# Fitting an antibody to a charged helical surface

How can an antibody grip helices on which acids and bases sit side by side, with only small nonpolar patches between them? Each side chain must suit its local charges and be worth the water it displaces. The target here is a coiled coil domain-containing protein from Methanotrichaceae, and the binder is an antibody Fv.

Target: MKKNEKGQVEKESFIEETKAKMDEWSAELDKLKSKAERAEGDVKYRYKEQIEMLQDKQKIAQETLAELQKVSDESWTDFKEGMHSTLTDIKKAMEDAKSKLK

Starting design: VH: QVHLVQSGAEVKKPGASVKVSCKASGYTFTDDYMHWVRQAPGQRLEWMGWIDPKSGNTRYSQKFQDRVTITRDTSASTAYMELSSLRSEDTAVYYCALKILSKDLAGSEIWGQGTMVTVSS VL: DIVMTQSPDSLAVSLGERATINCKSSQNLFHSGLKINRLAWYQQKPGQPPKLLFYWASNRASGVPDRFSGSGSGTDFTLTISSLQAEDVAVYYCHQSLQSPTTFGGGTKVEIK

The predicted pose of the binder on its target:
């Protein structure tokens, strides 16, 4: 495998894995949205705001991931680490939201 | 090659609703967020909301939240934006747009041709 | 909401001369986790949808000529056309995608002097 082709395959593999994680979180977000729709009063409003925050975080991550494919190899490692950190933040925010909605 | 084809121009009276369609030609909806953006004559672009076609989840600008509904039909590769209780200031060109994540088209930003909606008494 | 302010509202530039367009955001557009500025530039010609020129402030979109450049960070951003061509006559918009609602600048109309 040529050096450039190997680097491109690694980048594509990271993108595909990250997309799969975001799809899982999208499904979990749907479950939270369903639970929030059943809540009443101020609780329902707070869940709406929490869900919108999570939607925004995921949307930014997904659109940045699309743009990442165009980034030079030199910038790739920094953005890959930034994306991984961002996904970890989303995962923790999702887990916190799920525990509060028991 | 991907095109977003929107429904034709509409003329509406105040208080009515309009539903604009946006069909992805040569492409099936996947994970890509579809945005709706409008532009009143001579004015700046204004984001209205987005839909995730896979889940149907939406996010609306607070300005439009009480009047806008964005939906999709994944089998038809079509999204819809409905705006109710129309006023004269809703006269604008309405656009749909995608940023494509697909491996073959990654990073592409595709805009529909725009739909002119005129609201007049 | 993040307010996007462009200057000037319009400018007239001789063919082959430099055009400079400024955009200022009311809040820092730097995404700390991803380490990018969520700022884009669009070109729009009459009767057409916008065309993306730059994303992340300075990253060139496909097919955008080398005479265009994007720069800046935080709250202050610049689009530069180093040698204006006739086909560059358009309205240019900056756009932030850091926070919903995403918002556009008021536009800068570029004309040939």
């Amino acid at each position: 495998m040529k050096k450039n082709e190997k680097g491109q395959v690694e980048k594509e593999s990271f993108i595909e894995e990250t997309k799969a994680k975001m799809d899982e979180w999208s499904a979990e977000l749907d479950k939270l949205k369903s639970k929030a729709e059943r809540a009443e009063g101020d609780v329902k409003y707070r869940y709406k705001e929490q869900i919108e925050m999570l939607q925004d975080k995921q949307k930014i991550a997904q659109e940045t991931l699309a743009e990442l494919q165009k980034v030079s190899d030199e910038s790739w490692t920094d953005f890959k680490e930034g994306m991984h950190s961002t996904l970890t933040d989303i995962k923790k925010a999702m887990e916190d939201a799920k525990s509060k909605l028991k | 090659q991907v095109h977003l084809v929107q429904s034709g121009a509409e003329v509406k009276k105040p208080g009515a609703s309009v539903k604009v369609s946006c069909k992805a030609s040569g492409y099936t909806f996947t994970d890509d967020y579809m945005h709706w953006v409008r532009q009143a004559p001579g004015q700046r672009l204004e984001w209205m909301g987005w839909i995730d076609p896979k889940s149907g989840n939406t996010r609306y600008s607070q300005k439009f939240q009480d009047r806008v509904t964005i939906t999709r039909d994944t089998s038809a590769s079509t999204a819809y934006m409905e705006l109710s209780s129309l006023r004269s200031e809703d006269t604008a060109v309405y656009y749909c747009a995608l940023k494509i994540l697909s491996k073959d088209l990654a990073g592409s930003e595709i805009w529909g041709q725009g739909t002119m909606v005129t609201v007049s008494s | 909401d993040i307010v996007m302010t462009q200057s000037p509202d319009s400018l007239a530039v001789s063919l082959g001369e430099r055009a400079t367009i400024n955009c200022k955001s009311s809040q820092n557009l730097f995404h700390s986790g991803l380490k990018i500025n969520r700022l884009a530039w669009y070109q729009q010609k009459p009767g057409q949808p916008p065309k993306l020129l730059f994303y992340w402030a300075s990253n060139r979109a496909s097919g955008v000529p080398d005479r265009f450049s994007g720069s800046g960070s935080g709250t202050d951003f610049t689009l530069t056309i180093s040698s204006l061509q006739a086909e560059d006559v358009a309205v240019y918009y900056c756009h932030q995608s850091l926070q919903s609602p995403t918002t556009f600048g008021g536009g800068t109309k570029v004309e040939i002097k």

All structures and outcomes come from computational prediction of the interface, not from measurement. Binder residues carry H: (heavy) or L: (light) and are numbered sequentially along each chain; unprefixed residues belong to the target. Each variant is compared with its parent, the best design so far.

## 1. L:His31 in CDR-L1

Is L:p.His31Tyr worth making?

Result: Probably not; binding is predicted to fall sharply. The histidine only grazes Ile60 and Thr86, yet the tyrosine variant cannot be placed reliably on the target. The larger ring may not fit, though such light contacts explain little.

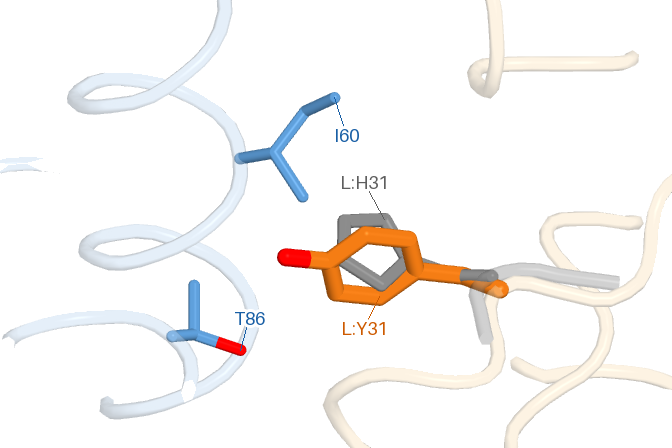
L:p.His31Tyr is laid onto the parent's pose near Ile60 and Thr86, with the old side chain gray, the new one orange and target residues blue. In every panel, a dashed line is a polar contact in that particular model; the text goes by what most predictions agree on, which may be fewer bonds.

## 2. H:Gly107 in CDR-H3

Does H:p.Gly107Ile improve on the parent?

Result: No, it is a large predicted step backward. The glycine backbone hydrogen-bonds to Lys70; with isoleucine, no trustworthy complex emerges. A branched, nonpolar side chain may distort the loop or sit poorly in these charged surroundings.

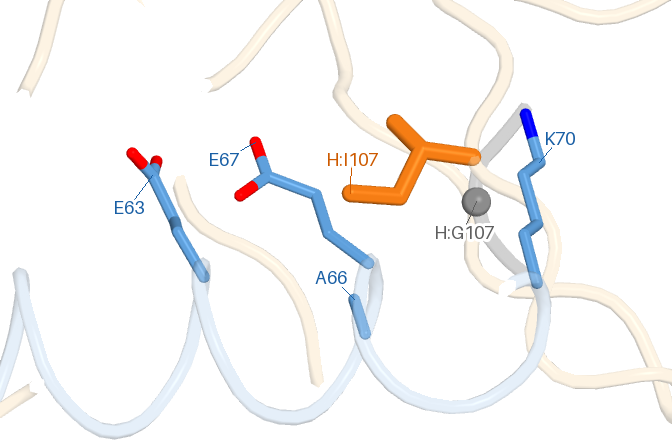
H:p.Gly107Ile is laid onto the parent's pose beside Glu63, Ala66, Glu67 and Lys70.

## 3. H:Asp52 in CDR-H2

Is binding lower or higher after H:p.Asp52Ser?

Result: Much higher, by prediction. Aspartate hydrogen-bonds to Ser26, whereas serine makes no lasting contact. H:Tyr33 gains contact with Glu63, while H:Lys99 leaves Ala66 and H:Lys103 leaves Glu12. These contacts hardly explain the gain, but shedding a negative charge near Asp23 and Asp30 may help. This variant becomes the parent.

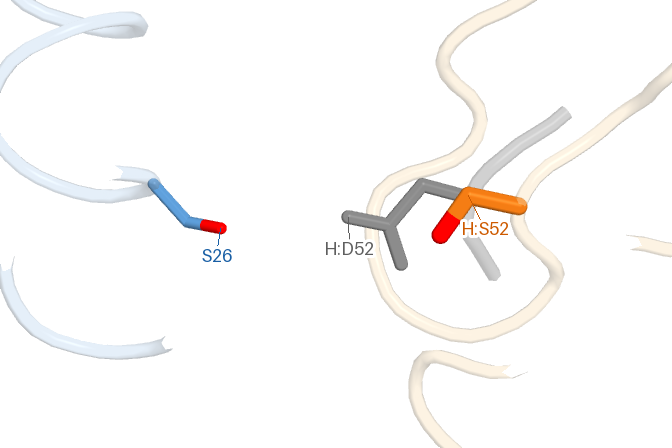
H:p.Asp52Ser is shown with Ser26.

## 4. H:Arg59 in CDR-H2

Would H:p.Arg59Tyr pay off?

Result: Probably not; a steep loss of binding is predicted. Arginine forms a salt bridge with Glu52 and lies against Asp56. The tyrosine variant has no dependable placement, plausibly because a neutral ring cannot balance this acidic pair.

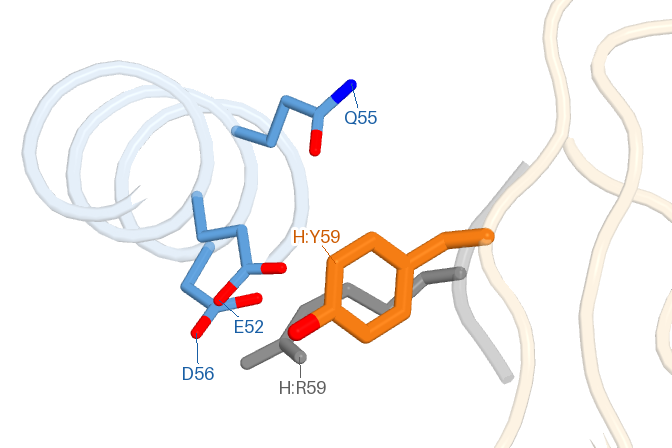
H:p.Arg59Tyr is laid onto the parent's pose near Glu52, Gln55 and Asp56.

## 5. H:Lys99 in CDR-H3

Is the H:p.Lys99Glu variant an improvement?

Result: Yes, a clear predicted improvement. Lysine touches Glu63 and pairs with Glu67. After the charge reversal the binder shifts, and glutamate pairs with Lys59, although it lies against the like-charged Glu63.

H:Thr58 gains a backbone hydrogen bond to Gln55, H:Ala106 meets Lys70, L:Leu34 meets Gly82, and H:Asp31 escapes the like charge of Asp23. H:Tyr33 loses contact with Glu63, and H:His35 loses its hydrogen bond there. The benefit may therefore come from the whole rearrangement as well as the new salt bridge. This variant, retaining H:Ser52, becomes the parent.

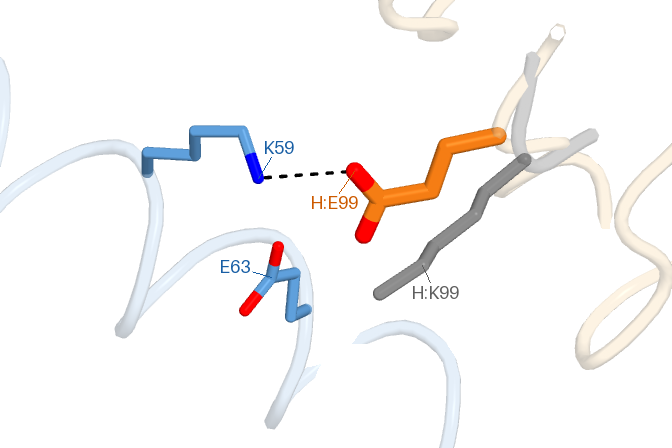
H:p.Lys99Glu is shown with Lys59 and Glu63, the old binder laid onto the new pose.

## 6. H:Thr58 in CDR-H2

Does H:p.Thr58Asp raise or lower binding?

Result: Neither; predicted binding is essentially the same. Both residues hydrogen-bond to Gln55 through the backbone, which likely makes the side chain secondary. The parent stays.

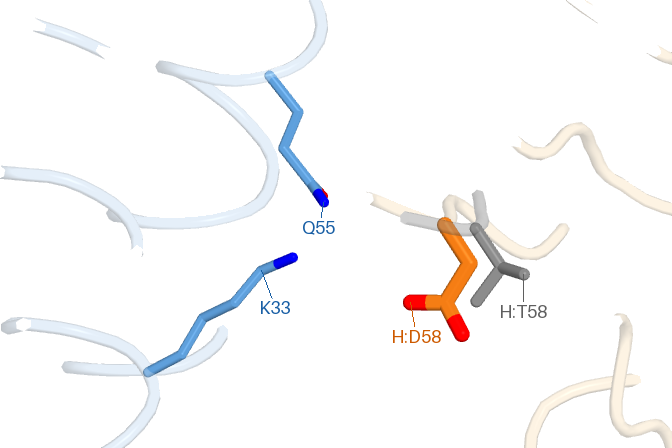
H:p.Thr58Asp is shown with Lys33 and Gln55.

## 7. L:Leu98 in CDR-L3

Is L:p.Leu98Val worthwhile?

Result: Not for binding; no difference is expected. Leucine and the shorter valine both merely brush Ile60, so little seems at stake, even though L:His31 loses its contact with that residue.

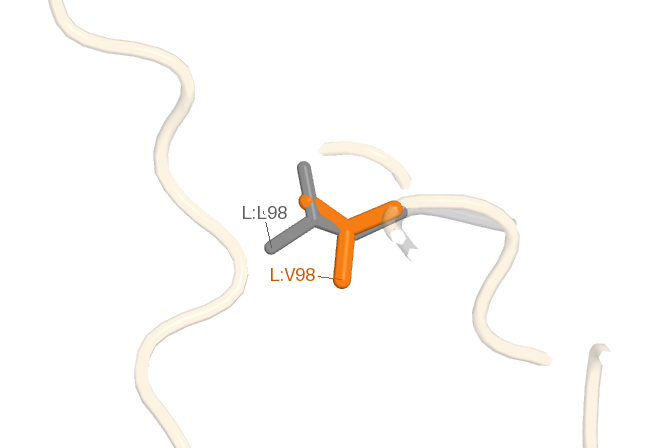
L:p.Leu98Val is shown with no target residue close enough to draw.

## 8. L:Ser100 in CDR-L3

Does the L:p.Ser100Lys variant outdo the parent?

Result: No, it is predicted to be on par. Serine hydrogen-bonds to Asp56, but lysine only skims it, and L:His31 and L:Arg38 lose contact with Ile60. Opposite charges nearby do not guarantee a salt bridge.

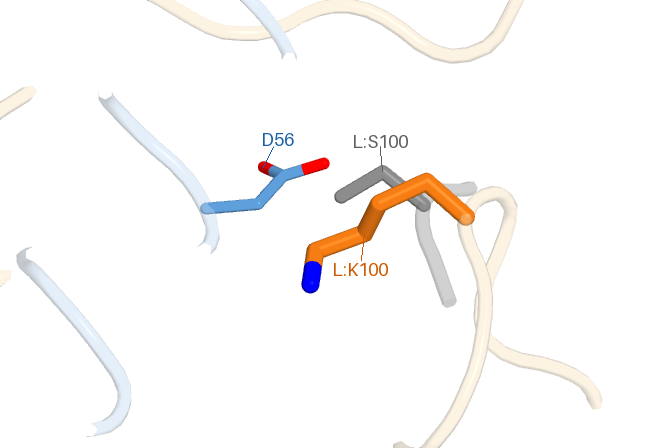
L:p.Ser100Lys is shown with Asp56.

## 9. L:Arg38 in CDR-L1

Is binding weaker or stronger after L:p.Arg38Asn?

Result: Far weaker, the prediction says. Despite the nearby positive charge of Lys59, arginine rests against Ile60 and forms a salt bridge with Glu63. Asparagine yields no convincing complex, presumably because it lacks both the reach and the charge.

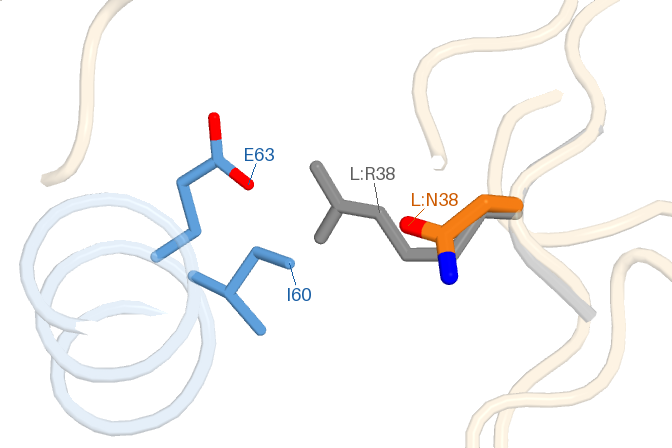
L:p.Arg38Asn is laid onto the parent's pose near Ile60 and Glu63.

## 10. H:Tyr33 in CDR-H1

Is H:p.Tyr33Leu worth trying?

Result: Probably not; binding is predicted to fall. Tyrosine lies against Lys59 and Gln62 and hydrogen-bonds to the latter. Leucine keeps only the Lys59 contact, suggesting that nonpolar bulk does just part of the job. Elsewhere, H:Arg59 meets Gln55 and L:Arg38 leaves Ile60.

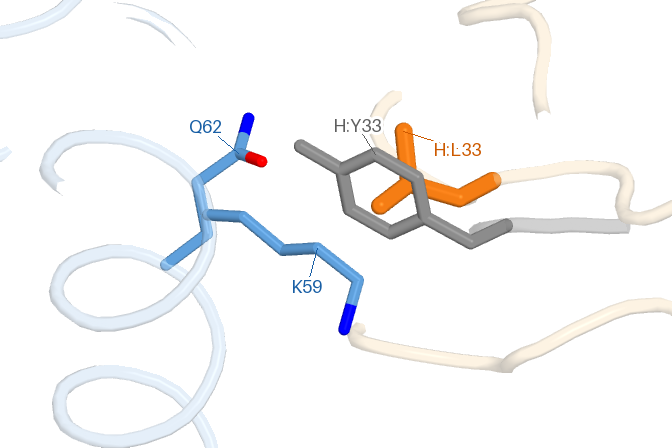
H:p.Tyr33Leu is shown with Lys59 and Gln62.

## 11. H:Tyr33 in CDR-H1

Is H:p.Tyr33Ala an advance on the parent?

Result: No, it is a major predicted setback, with no reliable binding arrangement. A methyl group probably cannot replace tyrosine's contact with either Lys59 or Gln62, which would explain why alanine fares worse than leucine.

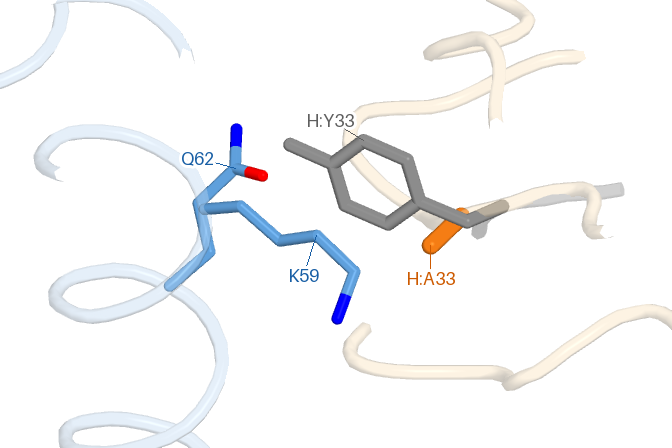
H:p.Tyr33Ala is laid out beside Lys59 and Gln62.

## 12. H:Asn57 in CDR-H2

Does binding rise or fall with H:p.Asn57Gln?

Result: Neither, by prediction. Asparagine hydrogen-bonds to Lys33. The longer glutamine instead bonds to Ser26, including its backbone, and touches Asp30, while L:Arg38 moves clear of Lys59. One set of polar contacts seems to substitute for another, and the parent stays.

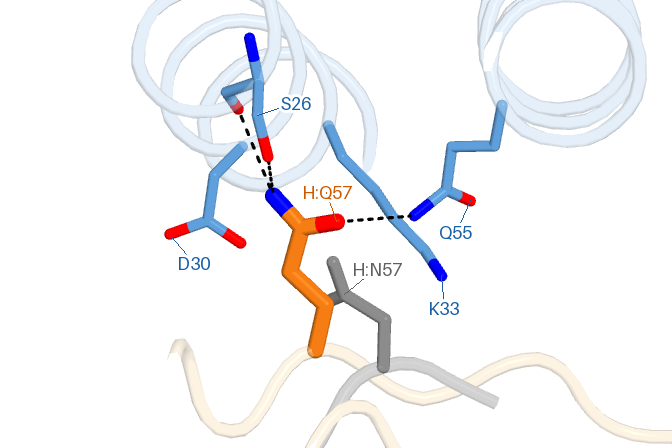
H:p.Asn57Gln is shown with Ser26, Asp30, Lys33 and Gln55.

## 13. H:Asp31 in CDR-H1

Is there a case for H:p.Asp31Glu?

Result: Not for binding, which is expected to hold level. Aspartate has no persistent contact, and glutamate just reaches Gln62, apparently too lightly to matter. L:Arg38 loses its contact with Ile60.

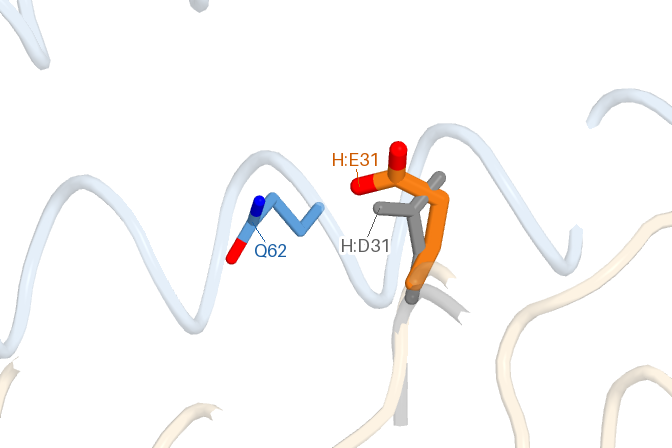
H:p.Asp31Glu is shown with Gln62.

## 14. H:Gly107 in CDR-H3

Does H:p.Gly107Asp improve on the parent?

Result: No, the two are predicted to be level. Glycine now only grazes Lys70, and aspartate finds no stable partner. H:Ala106 loses its contact with Lys70, and L:Tyr55 its hydrogen bond. Glycine is evidently not essential here, although isoleucine was tested in a different parent.

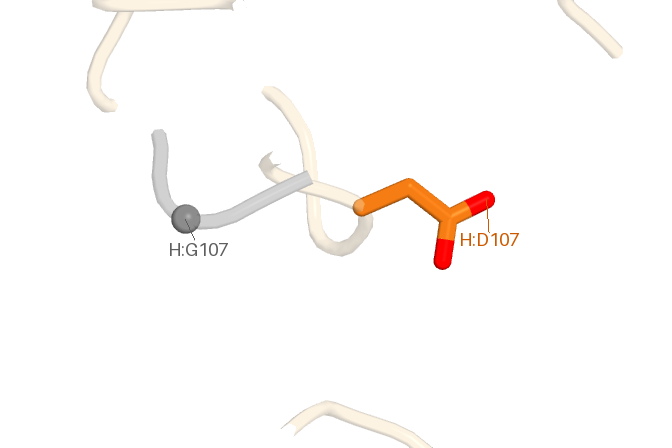
H:p.Gly107Asp is shown with the old binder laid onto the new pose and no target residue close enough to draw.

## 15. H:Asp31 in CDR-H1

Is binding lower or higher after H:p.Asp31Asn?

Result: Neither; it is computed to be about the same. Asparagine brushes Gln62, where aspartate has no steady contact, so charge seems unimportant here. H:Tyr33 loses its Gln62 contacts and L:Arg38 leaves Ile60, which cautions against attributing tyrosine's value to Gln62 alone.

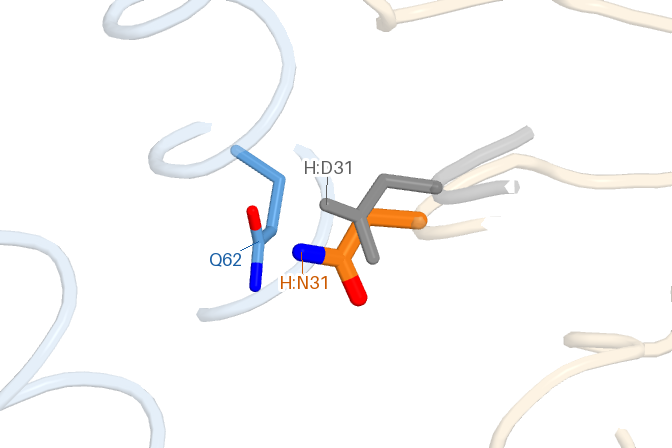
H:p.Asp31Asn is shown with Gln62.

## 16. L:Gly33 in CDR-L1

Is L:p.Gly33Tyr worth adopting?

Result: Not for binding; no gain or loss is expected. Glycine skims Gly82 and Ser85, while tyrosine settles against Ser85 and Asp89. H:Asn57 switches its hydrogen bond from Lys33 to Asp30, and H:Ala106 leaves Lys70. This edge appears to accept bulk without rewarding it.

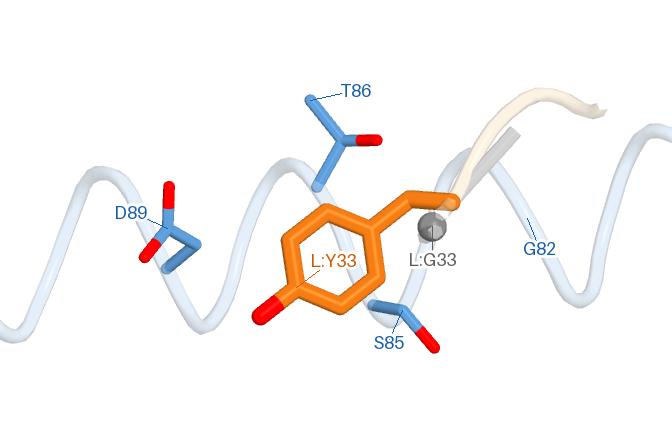
L:p.Gly33Tyr is shown with Gly82, Ser85, Thr86 and Asp89.

## 17. H:Glu99 in CDR-H3

Is the H:p.Glu99Arg variant an improvement?

Result: No, predicted binding drops heavily, and no credible complex forms. Glutamate pairs with Lys59 while touching Glu63. Arginine would give up that salt bridge and bring positive charge near Lys59. Since lysine is workable here, arginine's larger head group may also contribute.

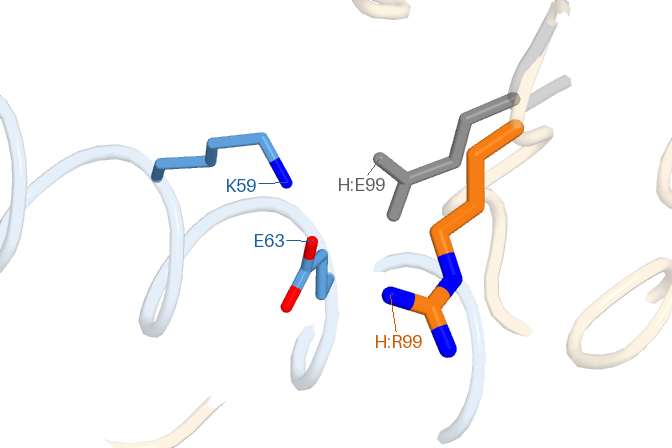
H:p.Glu99Arg is laid onto the parent's pose near Lys59 and Glu63.

## The best design and what the target wants

The best design carries H:p.Asp52Ser/p.Lys99Glu, with the light chain unchanged. It is predicted to bind far better than the start, and its modelled interface is moderately confident.

Final design: VH: QVHLVQSGAEVKKPGASVKVSCKASGYTFTDDYMHWVRQAPGQRLEWMGWISPKSGNTRYSQKFQDRVTITRDTSASTAYMELSSLRSEDTAVYYCALEILSKDLAGSEIWGQGTMVTVSS VL: DIVMTQSPDSLAVSLGERATINCKSSQNLFHSGLKINRLAWYQQKPGQPPKLLFYWASNRASGVPDRFSGSGSGTDFTLTISSLQAEDVAVYYCHQSLQSPTTFGGGTKVEIK

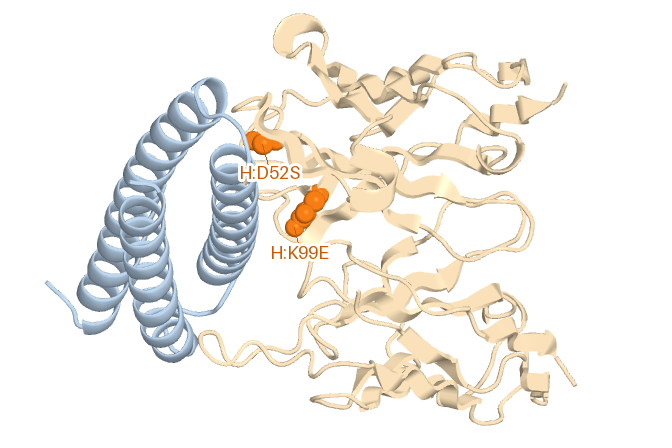
The final complex shows the target in pale blue, the binder in pale orange and the changed side chains as orange spheres.

The predictions favor matching charges locally along the helix from Glu52 to Lys70: arginine at H:59 for Glu52 and Asp56, glutamate at H:99 for Lys59, and arginine at L:38 for Glu63 and the neighboring Ile60. They also favor tyrosine at H:33, against Lys59 and Gln62, and small, neutral serine over aspartate at H:52.

H:Trp50 covers Gln55 and Lys59, H:Leu101 covers Gln62, Glu63 and Ala66, and L:Tyr55 and L:Trp56 flank Glu67. These positions are untested, so only their modelled contacts argue for keeping them. The changes tried at H:31, H:57, H:58, L:33, L:98 and L:100 are tolerated without predicted benefit.

The predictions advise against replacing either arginine with a neutral residue, shrinking H:Tyr33, or placing arginine at H:99, isoleucine at H:107 or tyrosine at L:31.